# A nanobody against an MpsC domain

A phenylalanine on one of the target's strands offers both its backbone and its side chain to a binder, in a site dotted with acidic residues. The target is a Na+-translocating membrane potential-generating system MpsC domain-containing protein from Bacillota, possibly just one domain of it. All structures and outcomes here are computed, and none comes from an experiment.

Target: MTKERMNAIRIIDELIAYFFAQQITDINIDLDYGLSQTEISVQGPCKEEPADLDQLEDVLNSERQEELEEYYSSLLGENRNYHELNLLGALVDGADITFDNQQLSITVYRKRS

Starting nanobody: QVQLQESGGGLVQAGGSLRLSCAASGTFSSIITMGWYRQAPGKERELVASITRYDFTKYADSVKGRFTISRDNAKNTVYLQMNSLKPEDTAVYYCAVTARRSPGSYSYTNYWGQGTQVTVSS

The predicted pose of the binder on its target:
């Protein structure tokens, strides 16, 4: 499995973990694994806006850094708490978060090389 | 509040090219996505191409390889370069912008242009 495919799986894993933390279990995932870019979208019903969306927005739209990507990938990868948000930020180039009509949607973008 | 000014439509022979542009002006929060939709007579409006604020693009299968979307962030303008035009591309093309409803909000609203006619003759 290539490094880029492993990164896509890791991103999906962390996004699903975030949705589970918000008590969302009816989850839709869309992976567009293209030649030059990867787009991952996760959506589910959510009664109230999660309180930490501002923090999530800041982390996911931080500049991606290869050094941090490598560092966070070496930490306890099976621990599924909110402290893993820095891993998501290290793996993605940007994100769009929407909360509307009791639906949470997170779309993340990653460019290849 | 937000105005979308479209330009570049017209009549062209099959195999020809056109470039559409759409400038967004007025008061609005962060733009998430800009794009182009089209509607042919008797058909539903369909996405042609979109581009996010991170320059990630999507294209309808029918236009891949022929159309290119781009944006100029400084001008809040989106462009659609349409090459190798076919009669099937004949439609009204609408500029669309998705933006946050207000700063700090995670809800969004859509703004639409009035449309520009593209006609491709055989």
């Amino acid at each position: 499995m290539t490094k880029e495919r492993m990164n896509a799986i890791r991103i999906i894993d962390e996004l699903i973990a975030y949705f589970f933390a918000q008590q969302i279990t009816d989850i839709n995932i869309d992976l567009d694994y293209g030649l030059s870019q990867t787009e991952i979208s996760v959506q589910g019903p959510c009664k109230e806006e999660p309180a930490d969306l501002d923090q999530l927005e800041d982390v996911l739209n931080s500049e991606r850094q290869e050094e941090l990507e490598e560092y966070y990938s070496s930490l306890l990868g099976e621990n599924r708490n909110y402290h893993e948000l820095n891993l998501l930020g290290a793996l993605v180039d940007g994100a769009d978060i929407t909360f509307d009509n009791q639906q949470l949607s997170i779309t993340v973008y990653r460019k290849r090389s | 509040q937000v105005q979308l000014q479209e330009s570049g439509g017209g009549l062209v022979q099959a195999g020809g090219s056109l470039r559409l542009s759409c400038a967004a002006s007025g008061t609005f929060s962060s733009i998430i996505t800009m794009g182009w939709y089209r509607q042919a007579p008797g058909k539903e409006r369909e996405l042609v191409a979109s581009i996010t604020r991170y320059d990630f693009t999507k294209y309808a299968d029918s236009v891949k390889g022929r159309f290119t979307i781009s944006r100029d962030n400084a001008k809040n303008t989106v462009y659609l370069q349409m090459n190798s035009l076919k009669p099937e591309d004949t439609a009204v093309y609408y500029c669309a912008v998705t933006a946050r409803r207000s700063p700090g909000s995670y809800s969004y609203t859509n703004y639409w242009g009035q449309g520009t006619q593209v006609t491709v003759s055989s």

Numbering is sequential along each chain, with no antibody scheme. Every change is in the binder, and each mutant is compared with the parent, the best design so far.

## Across the three CDR loops

Binder F56 packs on target Q37, Y109, R110 and K111. Binder Y106 lies against target L53, I97, T98 and F99, hydrogen-bonding to D54 and the backbones of L53, D54 and F99. In the model, does F56→V/Y106→H tighten or loosen the complex?

Result: It loosens it greatly, and no reliable pose emerges. Shrinking both aromatics probably removes too much packing, though their shares cannot be separated.

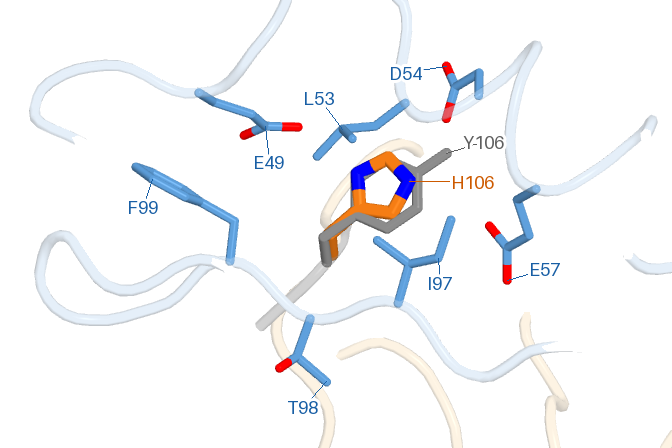
Y106→H near target L53, D54 and F99, with the old side chain gray, the new one orange and target residues blue. Here and below, any dashes link polar atoms that lie close in one sampled model; the description keeps to bonds found in a majority of the models.

Binder I32, in CDR1, rests on target D96. How does I32→Y alter the interaction?

Result: Predicted binding is essentially unaltered, so the parent stays. Tyrosine also rests on D96, apparently adding nothing.

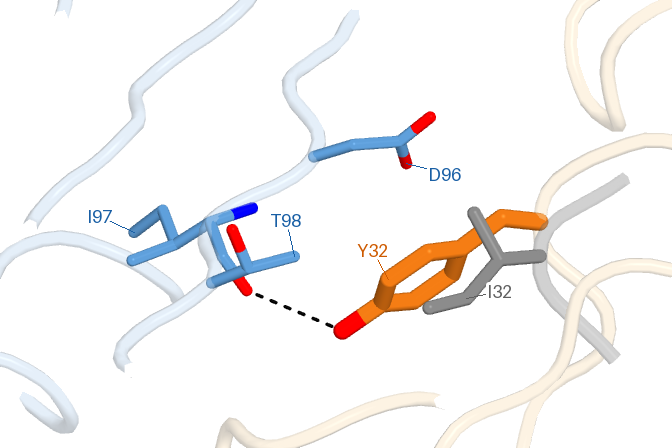
I32→Y beside target D96, I97 and T98.

Binder Y106 bridges the target's helix and strand, near acidic D54 and E57. Should we expect Y106→R to improve the binder?

Result: No, expect a decline. Arginine forms salt bridges with both acids but loses target I97 and the bond to D54's backbone. Charge seems a poor substitute for the ring's fit.

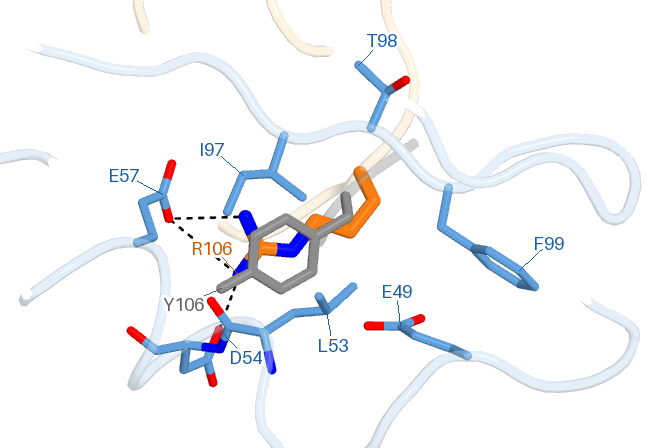
Y106→R among target L53, D54, E57 and F99.

Binder R100 forms a salt bridge with target E57, close to Y106's site. Would R100→K/Y106→T make a poorer binder?

Result: Yes, a far poorer one in the prediction, with no dependable pose. Lysine keeps the charge with less reach, and threonine is much smaller than tyrosine; either could be responsible.

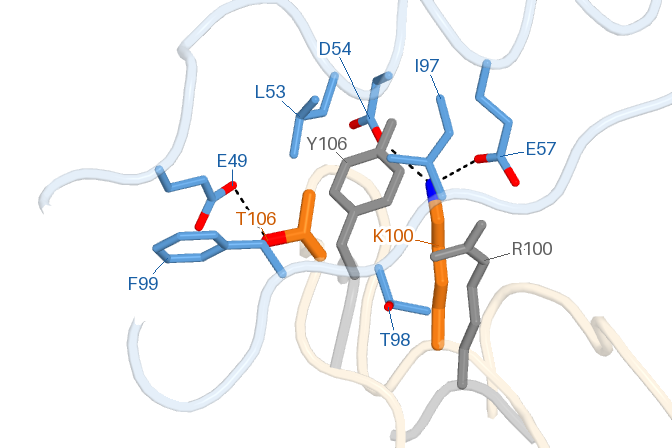
R100→K/Y106→T with target L53, D54, E57 and F99.

## CDR2 on the target's strands

Binder F56 sits against target Q37 and Y109 through K111. After F56→Y, how well does the nanobody bind?

Result: Less well, the model predicts. Tyrosine keeps that packing and hydrogen-bonds to target D93 and the K111 backbone. The contacts don't explain the decline, though stripping water from a hydroxyl can cost more than its bonds repay.

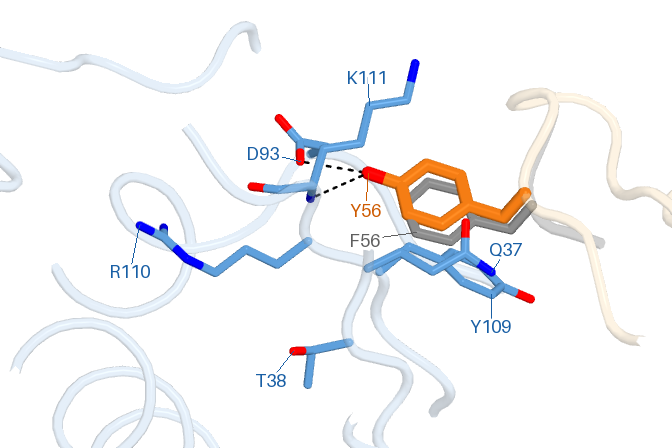
F56→Y near target Q37, D93, Y109 and K111.

Binder Y54 packs on target G94, A95 and Y109, and hydrogen-bonds to N61 and the A95 backbone. Does Y54→Q tighten or loosen the modelled complex?

Result: It tightens it, and this mutant becomes the parent. Glutamine keeps both bonds without the ring's packing. Binder F56 trades target R110 for D93, S107 bonds to the F99 backbone, and Y108 reaches D100. A slimmer polar side chain may let the loops settle better.

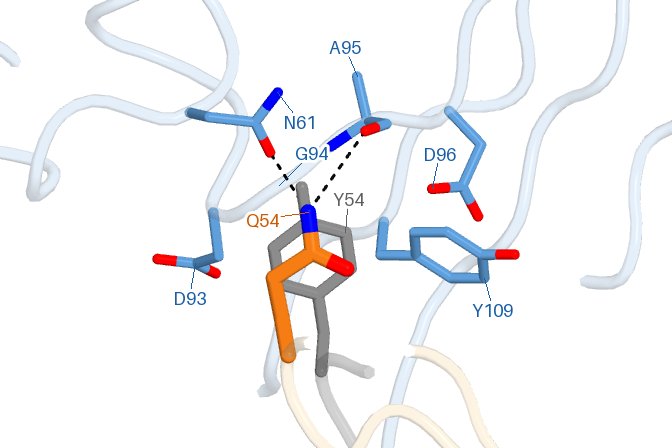
Y54→Q beside target N61, G94, A95 and Y109.

## CDR3 and CDR1 along target I97 to D100

Binder S30 has no lasting target contact, while Y108 packs on target T98 and D100. If we introduced S30→I/Y108→T, should the binder improve?

Result: Yes, improvement is expected, and both changes carry forward. I30 still makes no steady contact, and T108's backbone bonds to target D100. Binder Q54 gains a bond to target D96 and Y106 meets E57, while R101 and S107 lose some contacts. The interface seems to readjust, but neither change can take sole credit.

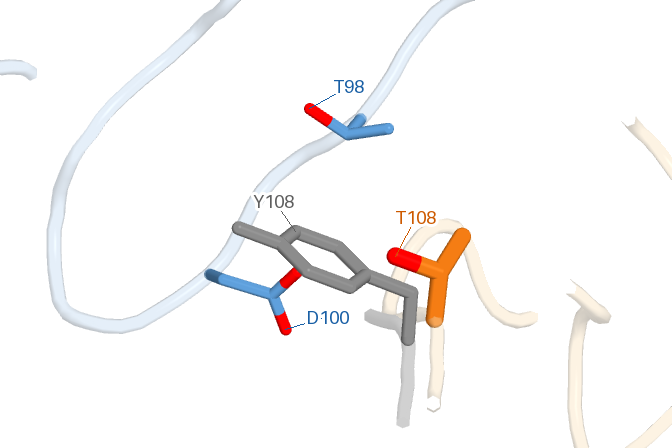
Y108→T next to target T98 and D100.

Binder R100 pairs with target E57 and bonds to the I97 backbone. Would R100→I make a poorer binder?

Result: Yes, predicted binding falls sharply, and the model finds no convincing pose. Isoleucine can make neither interaction, suggesting that arginine anchors the loop.

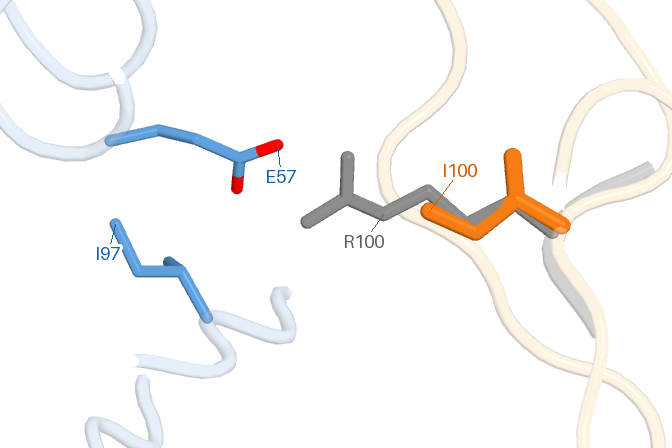
R100→I near target E57 and I97, with the mutant laid onto the parent's pose.

Binder Y106 covers target L53, E57 and I97 through F99, and bonds to D54. After Y106→W, how well does the nanobody bind?

Result: Probably about as well, so tyrosine stays. Tryptophan loses the hydrogen bonds to the helix but keeps the packing and extends it to target E49 and D54. Broader coverage may offset the lost bonds.

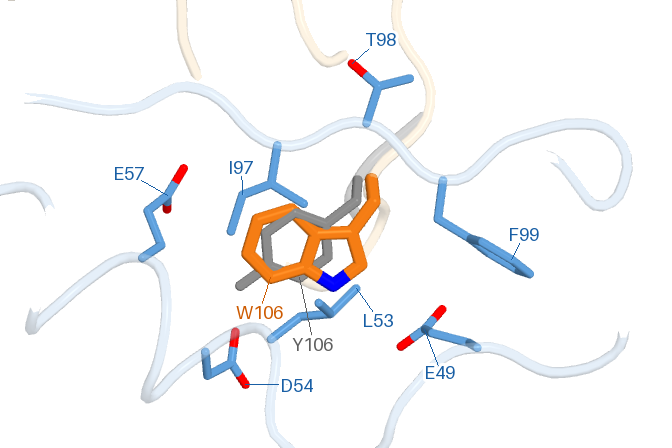
Y106→W among target E49, L53, D54 and F99.

Binder I32 leans on target D96, and S107 hydrogen-bonds to target D100. Does I32→Y/S107→A tighten or loosen the modelled complex?

Result: It tightens it, giving a new parent. Y32 now also packs on target I97 and bonds to its backbone, a bond binder R100 gives up. A107 packs on target D100 and pairs backbones with F99. I32→Y alone made no difference in an earlier parent, so the gain may need alanine or the intervening changes.

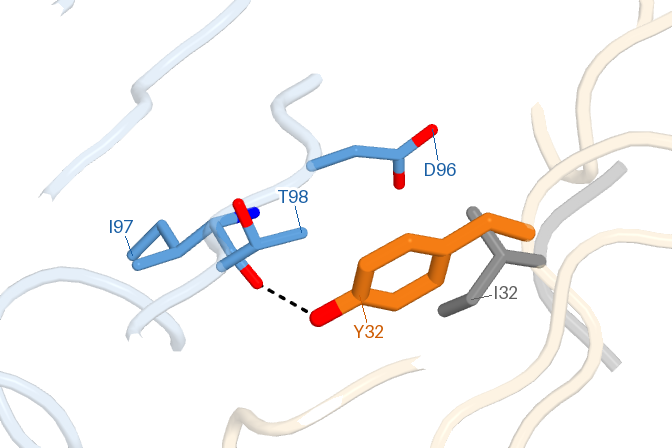
I32→Y alongside target D96, I97 and T98.

Binder Y106 still spans target L53, D54, E57 and I97 through F99. How does Y106→L alter the interaction?

Result: The predicted interaction is diminished. Leucine keeps target L53, T98 and F99 but loses E57, I97 and the bonds to the helix. Hydrophobicity alone appears insufficient.

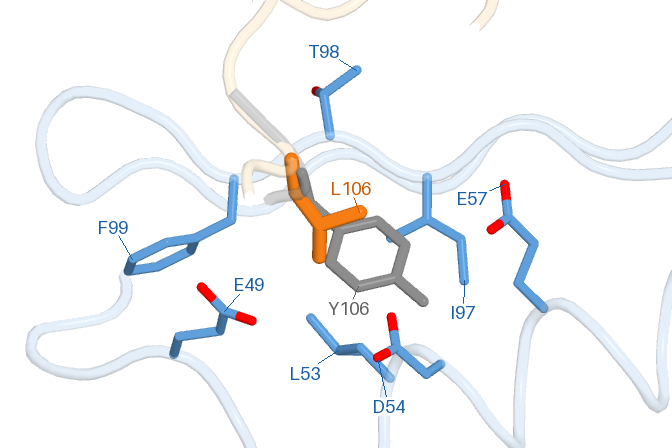
Y106→L near target L53, I97, T98 and F99.

Binder T108 now packs on target T98. Should we expect T108→G to improve the binder?

Result: No, expect a steep decline. Glycine's backbone bonds to the backbones of target I97 and F99, but binder Y32, Q54 and Y106 each lose a contact. Without a side chain here, the loop may shift and unsettle its neighbours.

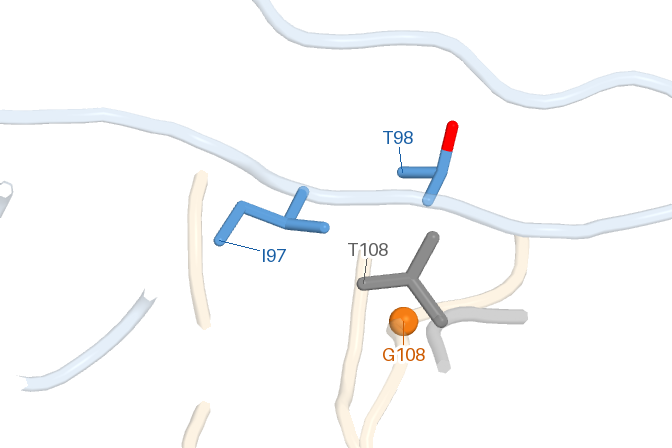
T108→G by target I97 and T98, with the parent laid onto the mutant's pose.

Suppose T108→N replaced that same threonine against target T98. Would the binder be poorer?

Result: Yes, much poorer in the model. Asparagine only grazes T98, and binder Y32, Q54 and A107 lose contacts. Tyrosine and threonine both packed on T98, which suggests that this support matters.

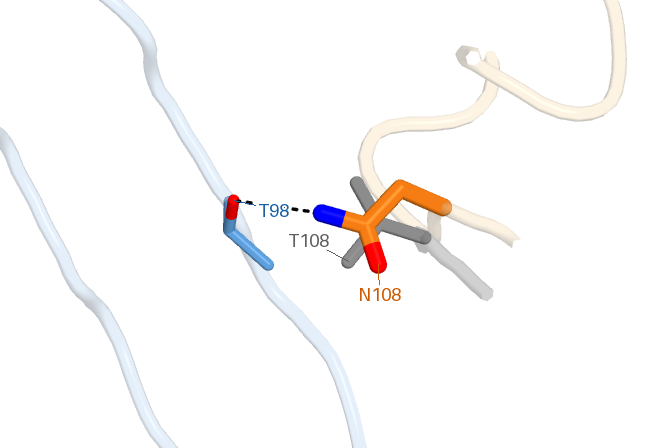
T108→N beside target T98.

## Around the acidic residues of helix and strand

Binder Y32 contacts target D96 and I97, while Y106 hydrogen-bonds to the target's helix. After Y32→E/Y106→F, how well does the nanobody bind?

Result: Probably far less well. E32 brings negative charge close to target E57 and D96, and binder R53 loses its salt bridge with D96. F106 keeps the packing but not the bonds to the helix. Repulsion is a plausible cause, although the missing hydroxyl may contribute.

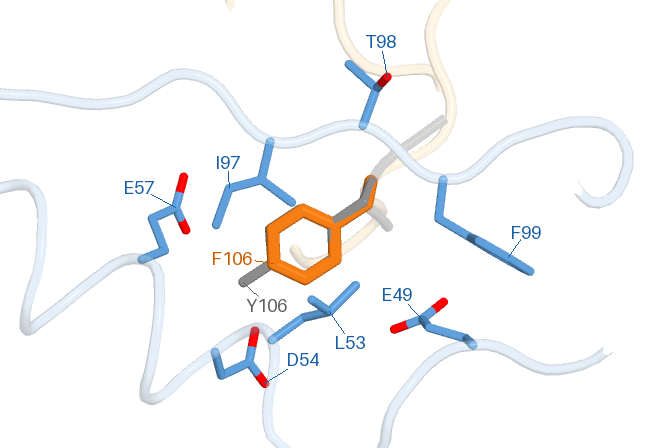
Y106→F among target L53, D54, E57 and F99.

Binder Y32 packs on target D96 and I97 and bonds to the latter's backbone. Does Y32→R tighten or loosen the modelled complex?

Result: It loosens it. Arginine gains a salt bridge with target D96 and a bond to T98 but leaves I97, and binder Q54 loses its bond to D96. The new charge may disturb an acid already paired with binder R53.

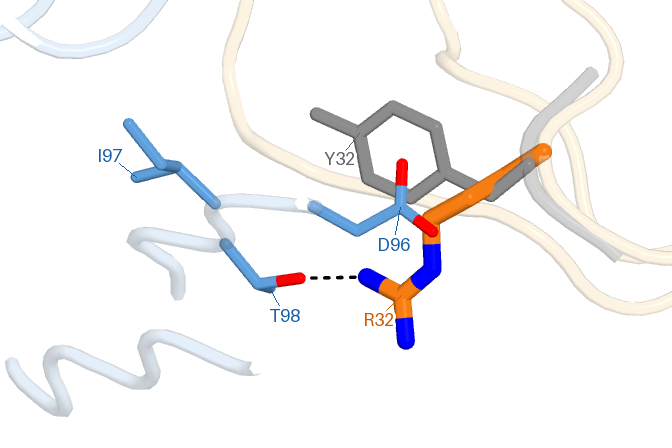
Y32→R near target D96, I97 and T98.

Binder Y106 lies between target D54 and the strand carrying I97 and F99. How does Y106→K alter the interaction?

Result: Predicted binding weakens. Lysine forms salt bridges with target E49 and D54 but, like arginine and leucine, misses I97. Binder R53 and Q54 also lose contacts. Again, a broad ring seems to matter more than charge.

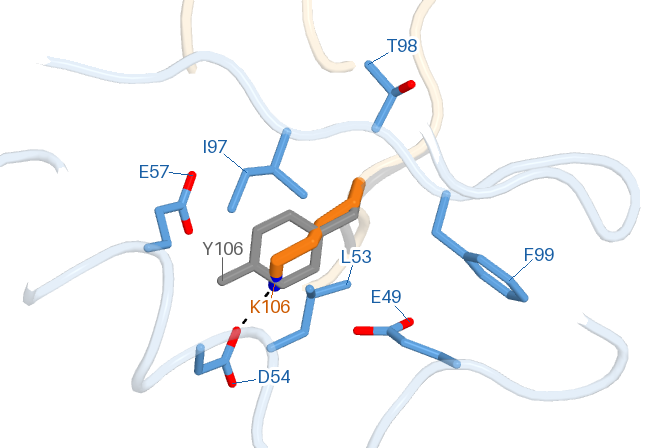
Y106→K among target E49, L53, D54 and F99.

Binder R53 forms salt bridges with target E57 and D96 and bonds to the A95 backbone; binder T57's backbone bonds to target Q37. Should we expect R53→I/T57→I to help?

Result: No, expect a large decline, with no trustworthy pose. Losing the salt bridges is the likelier cause, since a backbone bond could survive substitution, but neither change is tested alone.

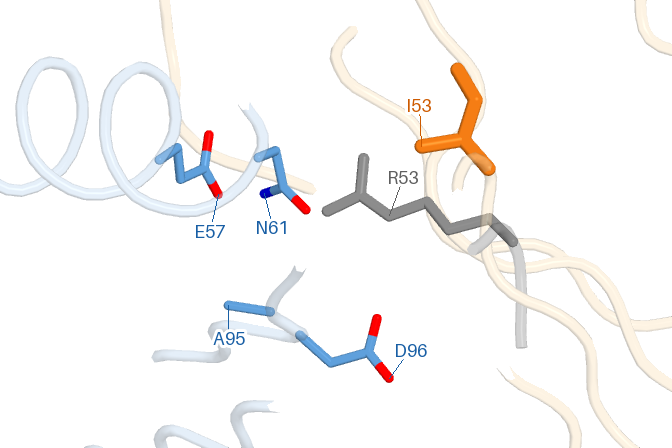
R53→I near target E57, N61, A95 and D96.

Binder Q54 bonds to target N61, D96 and the A95 backbone, and Y106 to the helix at L53 and D54. Would Q54→A/Y106→H make a poorer binder?

Result: Yes, a far poorer one is predicted. A54 merely brushes target D93 and K111. H106 keeps most of the packing and bonds to target E49 instead. Both positions lose their original side-chain bonds, and either loss could matter.

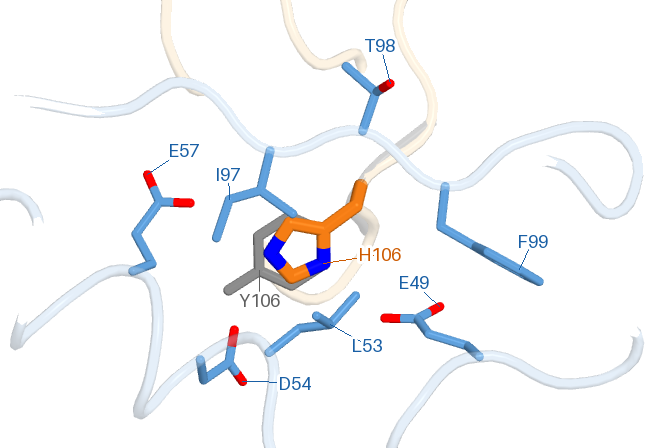
Y106→H among target E49, L53, I97 and F99.

## What this target wants

The best design carries S30→I/I32→Y/Y54→Q/S107→A/Y108→T. It is predicted to bind far better than the start, with a confidently modelled interface.

Final nanobody: QVQLQESGGGLVQAGGSLRLSCAASGTFSIIYTMGWYRQAPGKERELVASITRQDFTKYADSVKGRFTISRDNAKNTVYLQMNSLKPEDTAVYYCAVTARRSPGSYATTNYWGQGTQVTVSS

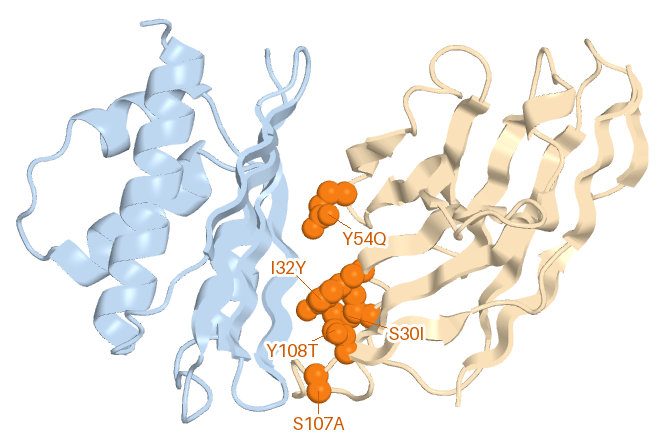
The final complex, with the target pale blue, the binder pale orange and side chains that differ from the start as orange spheres.

The predictions favor a large aromatic at binder 106, tyrosine or tryptophan, spanning target L53 and I97 through F99. They favor keeping arginine at binder 100 against target E57, and probably at 53 against E57 and D96. Binder 54 does best with glutamine bonding to target N61, A95 and D96, and 56 with phenylalanine against target Q37 and Y109 through K111. Threonine at 108 packs on target T98, while Y32 and A107, favored as a pair, bond to the backbone of the same strand.

The predictions argue against leucine or positive charge at binder 106, charged residues at 32, tyrosine at 56, isoleucine at 100, and glycine or asparagine at 108. Although the site is acidic, extra salt bridges bring no predicted gain when they replace a well-fitted ring.